The target was a glutaredoxin domain-containing protein from Bacillota.

Target sequence: MKKIIVFGSKHCPDCQPMQDYLKENNIDFIYLDITENMFYLKTFLKLRDTREEFSEIKAKGLVGIPCVNINDGEALYFEKPSIESLV

Starting nanobody, numbered sequentially along its chain: EVQLQASGGGLVQAGGSLRLSCAASGSGGNINRWAWYRQSPGKERELVAKSLYDYRYYADSVKGRFTISNDAAKNTVDLQMNSLKPEDTAVYYCNALLINITEDDVYFEEVWGQGTQVTVSS

Modelled complex:
């Protein structure tokens, strides 16, 4: 079973559709709202500050959510991942 | 640290009902997802029902007959099984996915309960 963490926020319009996609495809995941808890935000920022996948996101002044983090950084997705990559 | 205790199994005639219950005890993270699995002799364990946030999943073989429900205050999950058939005969296992959040880490742990036998006679 893959460890799947979804970073998002209730204020992010794309975040609920990502969750719905995973639920509808029977994928287990942990949802961390980075605007509700400082530990969730800190965890997200460690990735955002170190991963090259965020370079263009940061250059555009974007937060970078929803972010699907698979197995502590083995893969990061900002759009709906294929179900094959999640199983 | 977290232990799951399942109960409510037994012998019932076809067409009957049973309610399985599973309680979590001990210390540790919060339960993120509940599931019920079952295993018949000589077969692989199969997922019967799952509760993840507001989402409920049921295997095709039990849709419309089984209902999963959980009580966050009691840290329990139930499986209401109606219109039981002989092919529902199996050992039923509850399963939970725990989330643990520390200052510097988020991780999860899968925990299994002991099985409870359900036997449906014709």
């Amino acid at each position: 079973m893959k460890k799947i963490i979804v970073f998002g926020s209730k204020h992010c319009p794309d975040c609920q559709p990502m969750q719905d996609y995973l639920k509808e495809n029977n994928i287990d995941f942990i949802y961390l709202d980075i605007t509700e808890n400082m530990f969730y935000l800190k965890t997200f920022l460690k990735l955002r500050d170190t991963r090259e996948e965020f370079s263009e996101i940061k250059a555009k002044g974007l937060v970078g959510i929803p972010c699907v983090n698979i197995n502590d950084g083995e893969a990061l997705y900002f759009e709906k991942p294929s179900i094959e990559s999640l199983v | 640290e977290v232990q799951l205790q399942a109960s409510g199994g037994g012998l019932v005639q076809a067409g009957g009902s049973l309610r399985l219950s599973c309680a979590a005890s001990g210390s540790g993270g919060n339960i993120n997802r509940w599931a019920w699995y079952r295993q018949s002799p000589g077969k692989e364990r199969e997922l019967v029902a799952k509760s993840l946030y507001d989402y409920r999943y049921y295997a095709d073989s039990v849709k419309g007959r089984f209902t999963i429900s959980n009580d966050a205050a009691k840290n329990t999950v139930d499986l209401q099984m109606n219109s039981l058939k002989p092919e529902d005969t199996a050992v039923y296992y509850c399963n939970a996915l725990l989330i643990n959040i520390t200052e510097d880490d988020v991780y999860f742990e899968e925990v299994w309960g002991q099985g409870t036998q359900v036997t449906v006679s014709s």

Nothing was measured in a lab: every structure and every effect on binding described here came from computer prediction.

Introduced into the starting nanobody, Y53L/Y55S/I99V was a predicted setback for binding. In CDR2, Y53 had rested against the target's K23, F29 and Y31 and hydrogen-bonded to the Y31 backbone. Leucine kept K23 and F29 but let go of Y31. S55 still met the target's K23, and V99, in CDR3, still met its I30. Losing Y31 may have mattered in this setting, though the smaller side chains at 55 and 99 could also have contributed. The starting sequence remained the current lead.

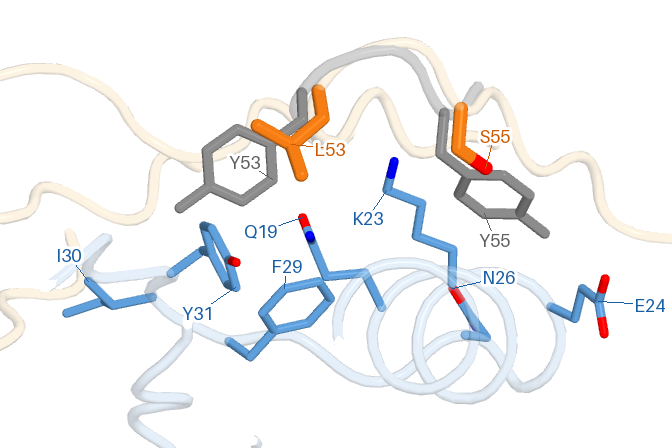
Y53L/Y55S beside target residues K23, F29 and Y31, with old side chains in gray, new ones in orange and the target's residues in blue. Each close-up shows one of several predicted models, with close polar atoms joined by dashes; some don't hold up in repeat predictions, and the text doesn't count them.

In the second design, there was reason to expect that K50L/L52I/Y57N made binding much weaker. The complex could not be modelled reliably, so only the old contacts offered clues. The binder's K50 had hydrogen-bonded to the target's N26 and formed a salt bridge with D28, while L52 lay against F29 and Y57 against N26. Leucine offered neither charge nor side-chain hydrogen bonds, making K50L a plausible culprit.

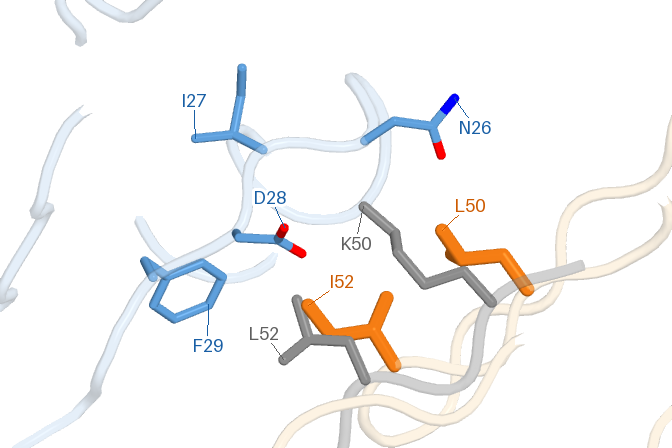
K50L/L52I near the target's N26, D28 and F29.

In silico, Y57T/Y107F/F108N/E110Q left affinity about where it was. T57 only grazed the target's N26, and position 107 stayed marginal to its K3. N108 kept the target's K3 and I30 but lost M1, which Q110 still reached, and the binder's Y53 slipped off K23. Apparently neither ring, at 57 or 108, was essential. The current lead stayed in place.

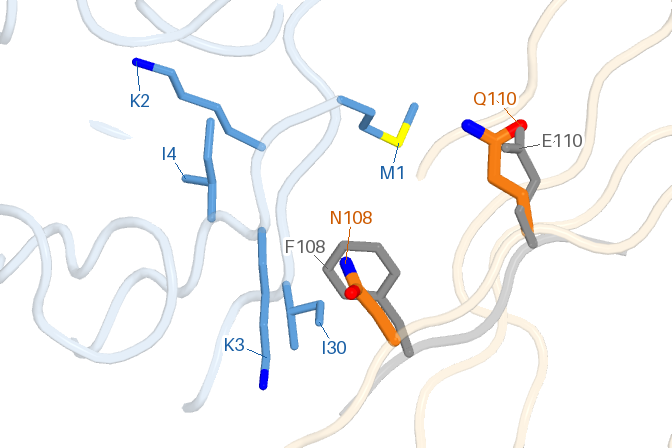
F108N/E110Q near the target's M1, K3 and I30.

Introduced next, D54F/I99F/E103M was a major setback for predicted binding, and left no trustworthy pose. D54 had formed a salt bridge with the target's K23, I99 had sat against I30, and E103 against F39. All the replacements were large and hydrophobic. A ring at 99 might have crowded the interface, but the cause could not be singled out.

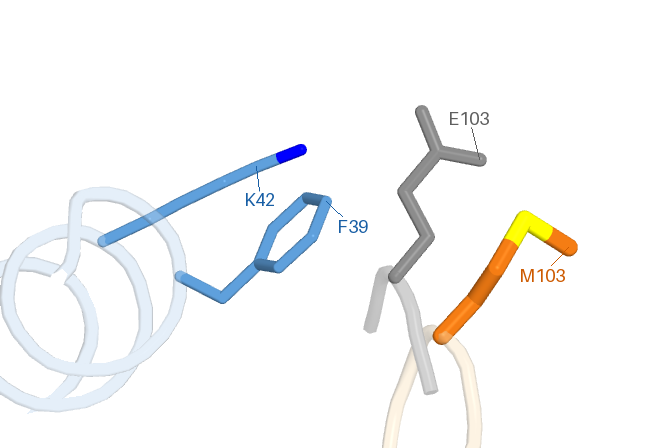
E103M, laid onto the earlier design's pose, near the target's F39 and K42.

With Y53F/L97V/D104R/F108E, there was reason to expect far weaker binding, and again the binder's placement was uncertain. Y53F removed a hydroxyl beside the target's Y31, and L97V shortened a side chain that had met M1. D104R put a positive charge where aspartate had paired with the target's K46, while F108E put a negative one near M1, K3 and I30. Repulsion from K46 was one possible explanation.

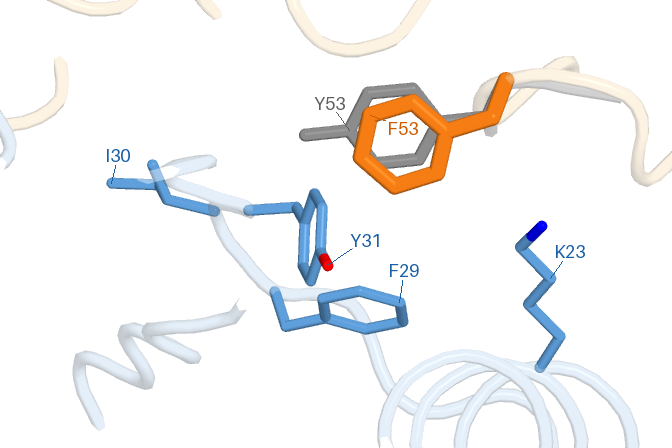
Y53F near the target's K23, F29 and Y31.

In silico, N32F/D54A/Y57R/I101E lowered affinity sharply, with no dependable model of the complex. N32, in CDR1, had hydrogen-bonded to the target's F29 backbone, D54 had paired with K23, and Y57 had leaned on N26. I101 had rested on the target's Y40, an aromatic surface that probably suited isoleucine better than a charged glutamate. These swaps were also left behind.

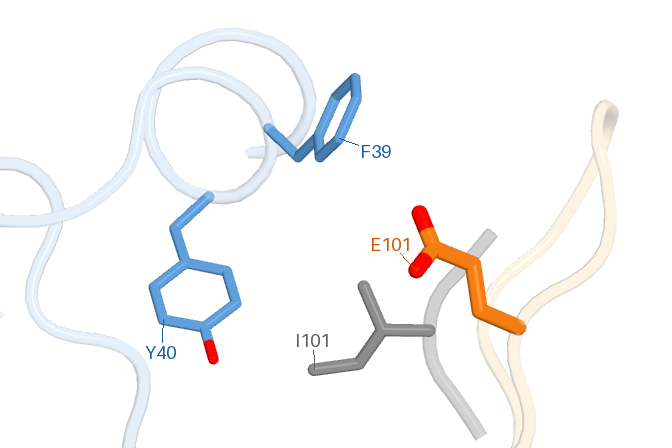
I101E, laid onto the earlier design's pose, near the target's F39 and Y40.

Introduced into the same starting binder, I31V/I99T/E103G/D104E was a neutral change for predicted binding. Position 31 made no lasting contact either way. T99, branched like isoleucine, still met the target's I30, and E104 preserved the salt bridge to K46. G103 nearly lost the target's F39, suggesting that this side chain had contributed little. The current lead did not change.

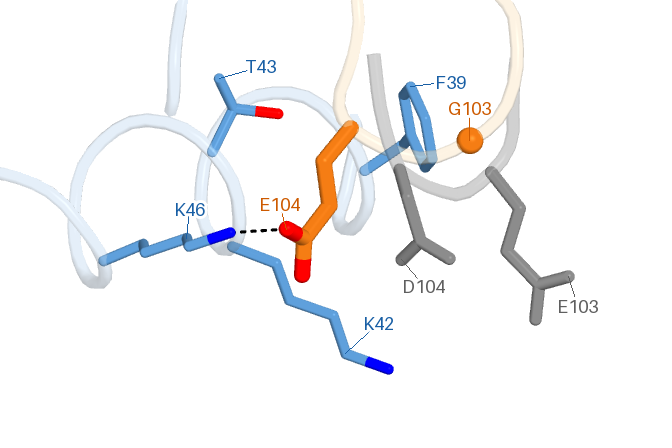
E103G/D104E near the target's F39 and K46.

For N32Q/D104E/F108V, there was reason to expect stronger binding. Q32 traded a hydrogen bond to the target's F29 backbone for contact with I30. E104 replaced the K46 salt bridge with a hydrogen bond through its own backbone. V108 left the target's M1 and K3 and settled against I5 and I30, both strand residues. Elsewhere in the binder, I99 gained the target's Y40, while V106 lost I5 and a backbone hydrogen bond to K3.

A closer fit around the target's hydrophobic strands may have outweighed those losses, though no swap was tested alone. This design became the current lead.

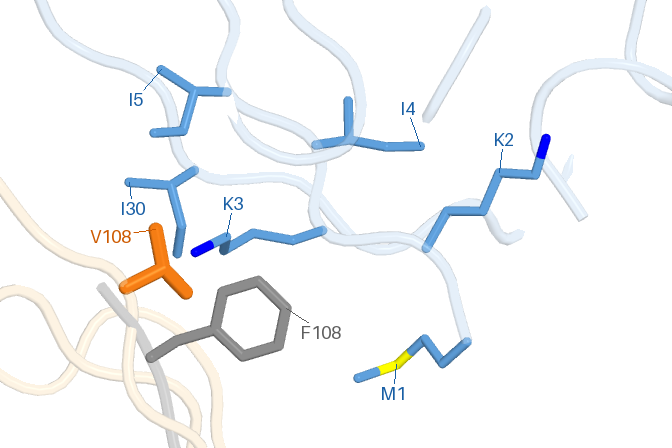
F108V near the target's M1, K3, I5 and I30.

In silico, Y57N/I99V/Y107E lowered affinity relative to that new lead. N57 hydrogen-bonded to the target's N26, but the binder's Y55 lost a hydrogen bond to the K23 backbone. V99 held the target's I30 without reaching Y40, and position 107 had no stable contact before or after. The new bond apparently did not make up for the other changes, and the current lead stood.

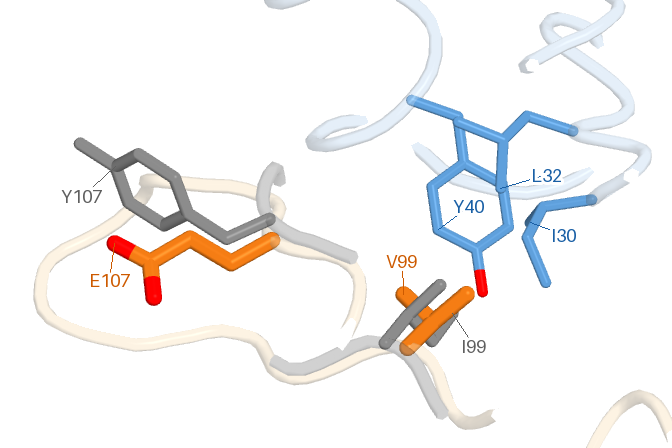
I99V/Y107E, shown with the target's I30, L32 and Y40.

Introduced into the current lead, K50R/L52V/Y53R/L97W was a severe setback for predicted binding, and no credible pose emerged. Arginine kept the charge at 50 but changed its shape beside the target's N26 and D28. V52 offered less to F29, R53 brought positive charge near K23, and tryptophan added bulk where L97 had met M1 and D28. Crowding or repulsion could have been responsible.

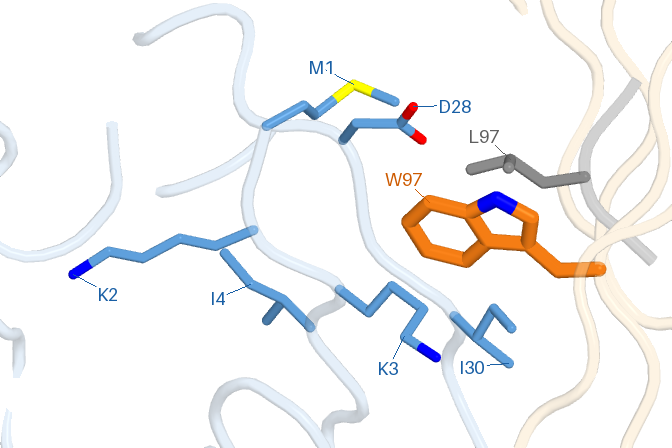
L97W near the target's M1, D28 and I30.

There was reason to expect that K50R/L52F/Y53S/Y55F also made binding much weaker. R50 kept the salt bridge to the target's D28 and bonded to the I27 backbone, but lost lysine's hydrogen bonds to N26. F52 reached K23 as well as F29, whereas S53 gave up F29 and Y31 and only brushed K23. F55 gained the target's E24 but lost the bond to the K23 backbone.

The binder's R33 also fitted less closely against D28, and I99 lost Y40. Keeping the charge pair was evidently not enough, and the current lead was retained.

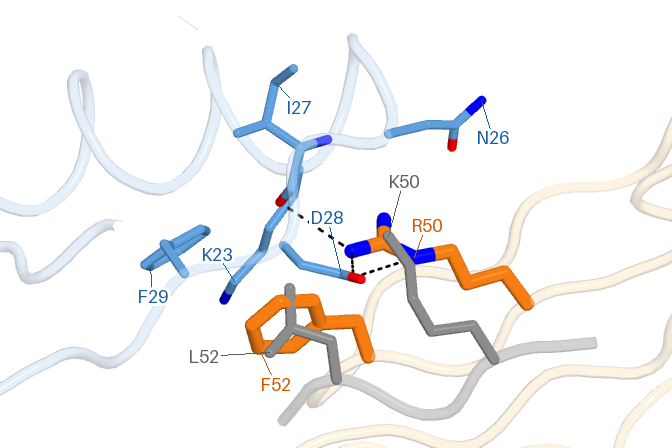
K50R/L52F near the target's K23, N26, D28 and F29.

In silico, Y53L/D54G/I99V/D105E raised affinity substantially. L53 released the target's Y31, kept F29 and hydrogen-bonded to K23 through its own backbone, while G54 abandoned the K23 salt bridge. V99 shifted from the target's I30 to L32 and held Y40. D105 had only skimmed the target's T43 and K46, but the longer E105 formed a salt bridge with K46 as E104 lost its bond there.

The neighbors adjusted too. The binder's Q32 now bonded to the target's Y31 backbone, L97 moved from D28 to I30, and Y55 gained E24 while losing its bond to K23. Y53L and I99V had both appeared in poorer designs, so their value probably depended on context, perhaps a more flexible glycine at 54 or the new salt bridge. This became the current lead.

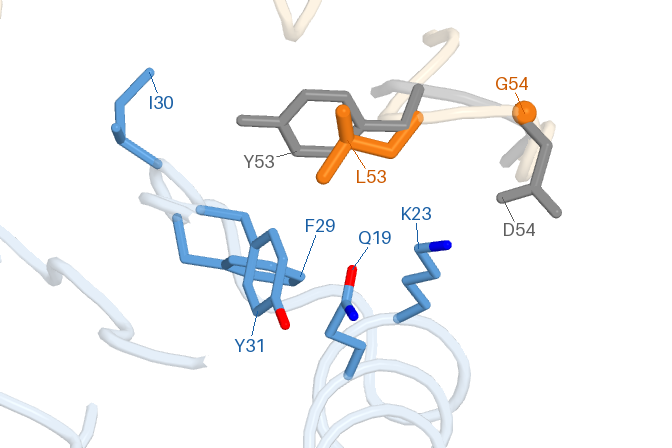
Y53L/D54G near the target's K23, F29 and Y31.

Introduced into that lead, L52K/Y55F/Y57P/L98I was a large predicted setback for binding, with no reliable placement of the binder. L52K put a charge against the target's F29. Y55F removed a hydroxyl near K23 and E24, and proline at 57, beside N26, may have strained the backbone. L98 had made only glancing contact with the target's I30, so the CDR2 swaps seemed the likelier cause.

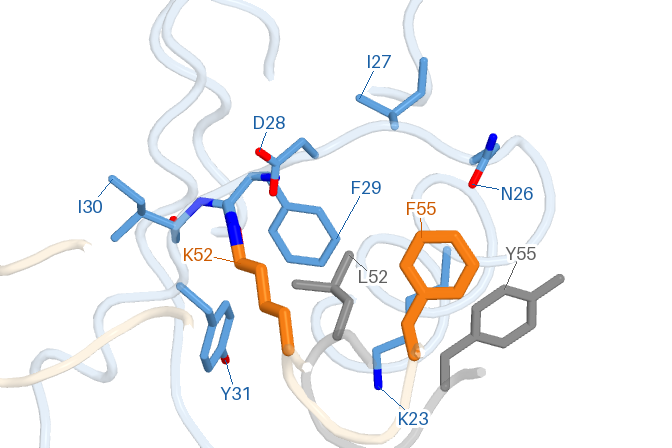
L52K/Y55F near the target's K23, N26 and F29.

With Q32N/L53Y/E104G/E110D, there was reason to expect much weaker binding than in the current lead. N32 went back to bonding with the target's F29 backbone, and Y53 took over Y31 and added I30. G104 lost the target's F39, and D110 lost a faint contact with M1. The binder's V106 regained K3 and I5, but Y55 lost E24, L97 lost I30, and V99 lost L32. The contacts did not readily explain so large a drop, although the lost hydrophobic ones may have counted for more than the gains.

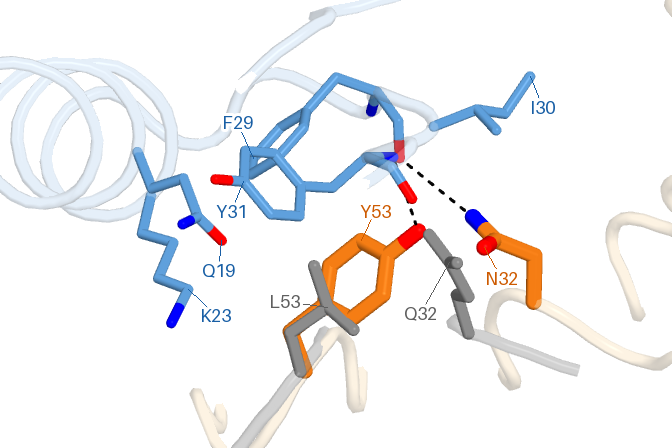
Q32N/L53Y near the target's F29, I30 and Y31.

In silico, Y55G/L98I/V99I cut affinity steeply and left the pose unresolved. Glycine removed the ring that had lain against the target's K23 and E24, and a second glycine beside G54 could have made the loop too floppy. I99 added bulk where valine had met the target's L32 and Y40, though earlier leads had accommodated isoleucine. L98I altered a marginal contact with I30. The current lead held.

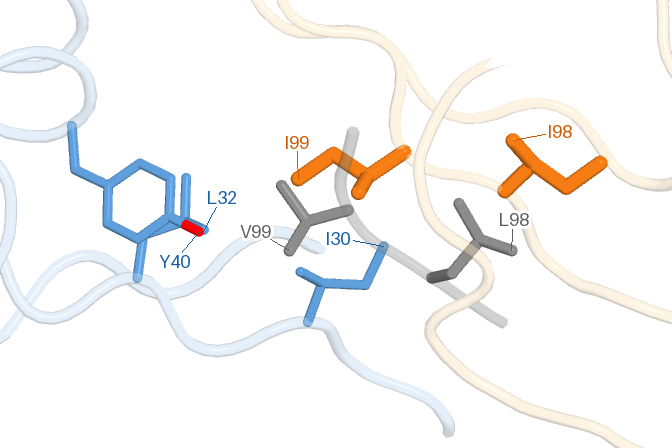
L98I/V99I near the target's I30, L32 and Y40.

Introduced into the current lead, L52N/L98I/E104I was a heavy setback for predicted binding. N52 hydrogen-bonded to the target's F29 backbone, but leucine's hydrophobic contact with F29 disappeared, as did that of neighboring L53. I98 had no lasting contact. I104 made a backbone hydrogen bond to the target's K46, while E105 lost its salt bridge there, and Y55 exchanged E24 for a bond to the K23 backbone. The new hydrogen bonds seemed poor compensation for uncovering F29 and breaking the charge pair.

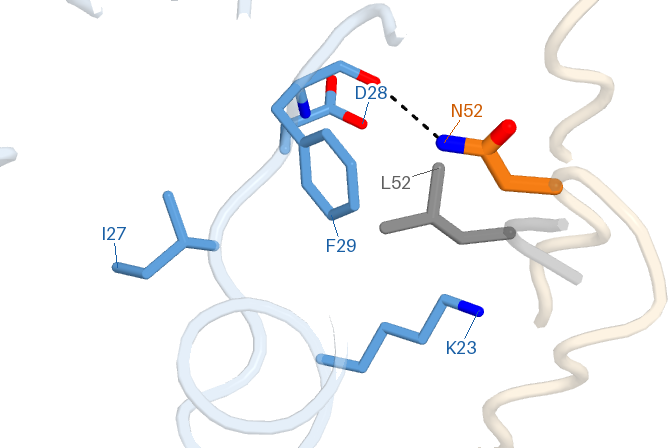
L52N near the target's K23, D28 and F29.

The best design overall was therefore the twelfth, carrying N32Q/Y53L/D54G/I99V/D104E/D105E/F108V. It was predicted to bind far better than the start, with a confidently modelled interface.

Final sequence: EVQLQASGGGLVQAGGSLRLSCAASGSGGNIQRWAWYRQSPGKERELVAKSLLGYRYYADSVKGRFTISNDAAKNTVDLQMNSLKPEDTAVYYCNALLVNITEEEVYVEEVWGQGTQVTVSS

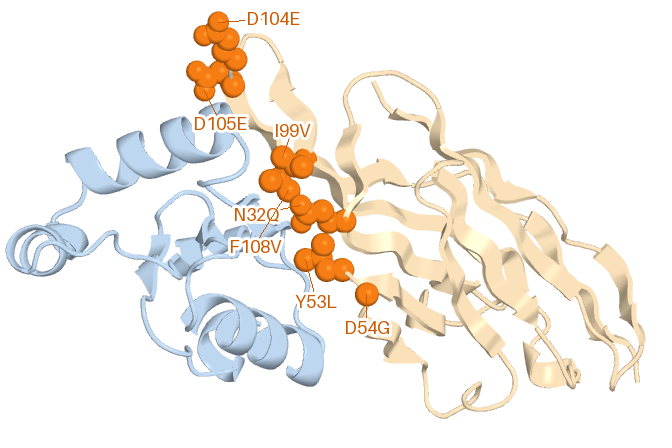
The whole final complex, with the target in pale blue, the binder in pale orange and side chains that differ from the start as orange spheres.

Taken together, the predictions favored a binder that covered the target's hydrophobic surface with modest aliphatic side chains. L52, L53 and L97 lay on the target's F29, L97 and V108 on I30, and V108 also on I5. V99 met L32 and Y40, while I101 and V106 covered F39 and Y40. Around them, the preferred binder placed positive R33 and K50 at the target's D28, and negative E105 at K46. K50 also bonded to N26, Q32 reached the Y31 backbone, and Y55 lay against K23 and E24.

Since swaps always came in groups, the cautions remained inferences. The predictions argued against replacing K50, L52 or Y55, adding large rings at 97 or 99, putting charge against F29 or Y40, or facing K46 with arginine. They favored keeping the hydrophobic cover and its flanking salt bridges over trading them for extra hydrogen bonds.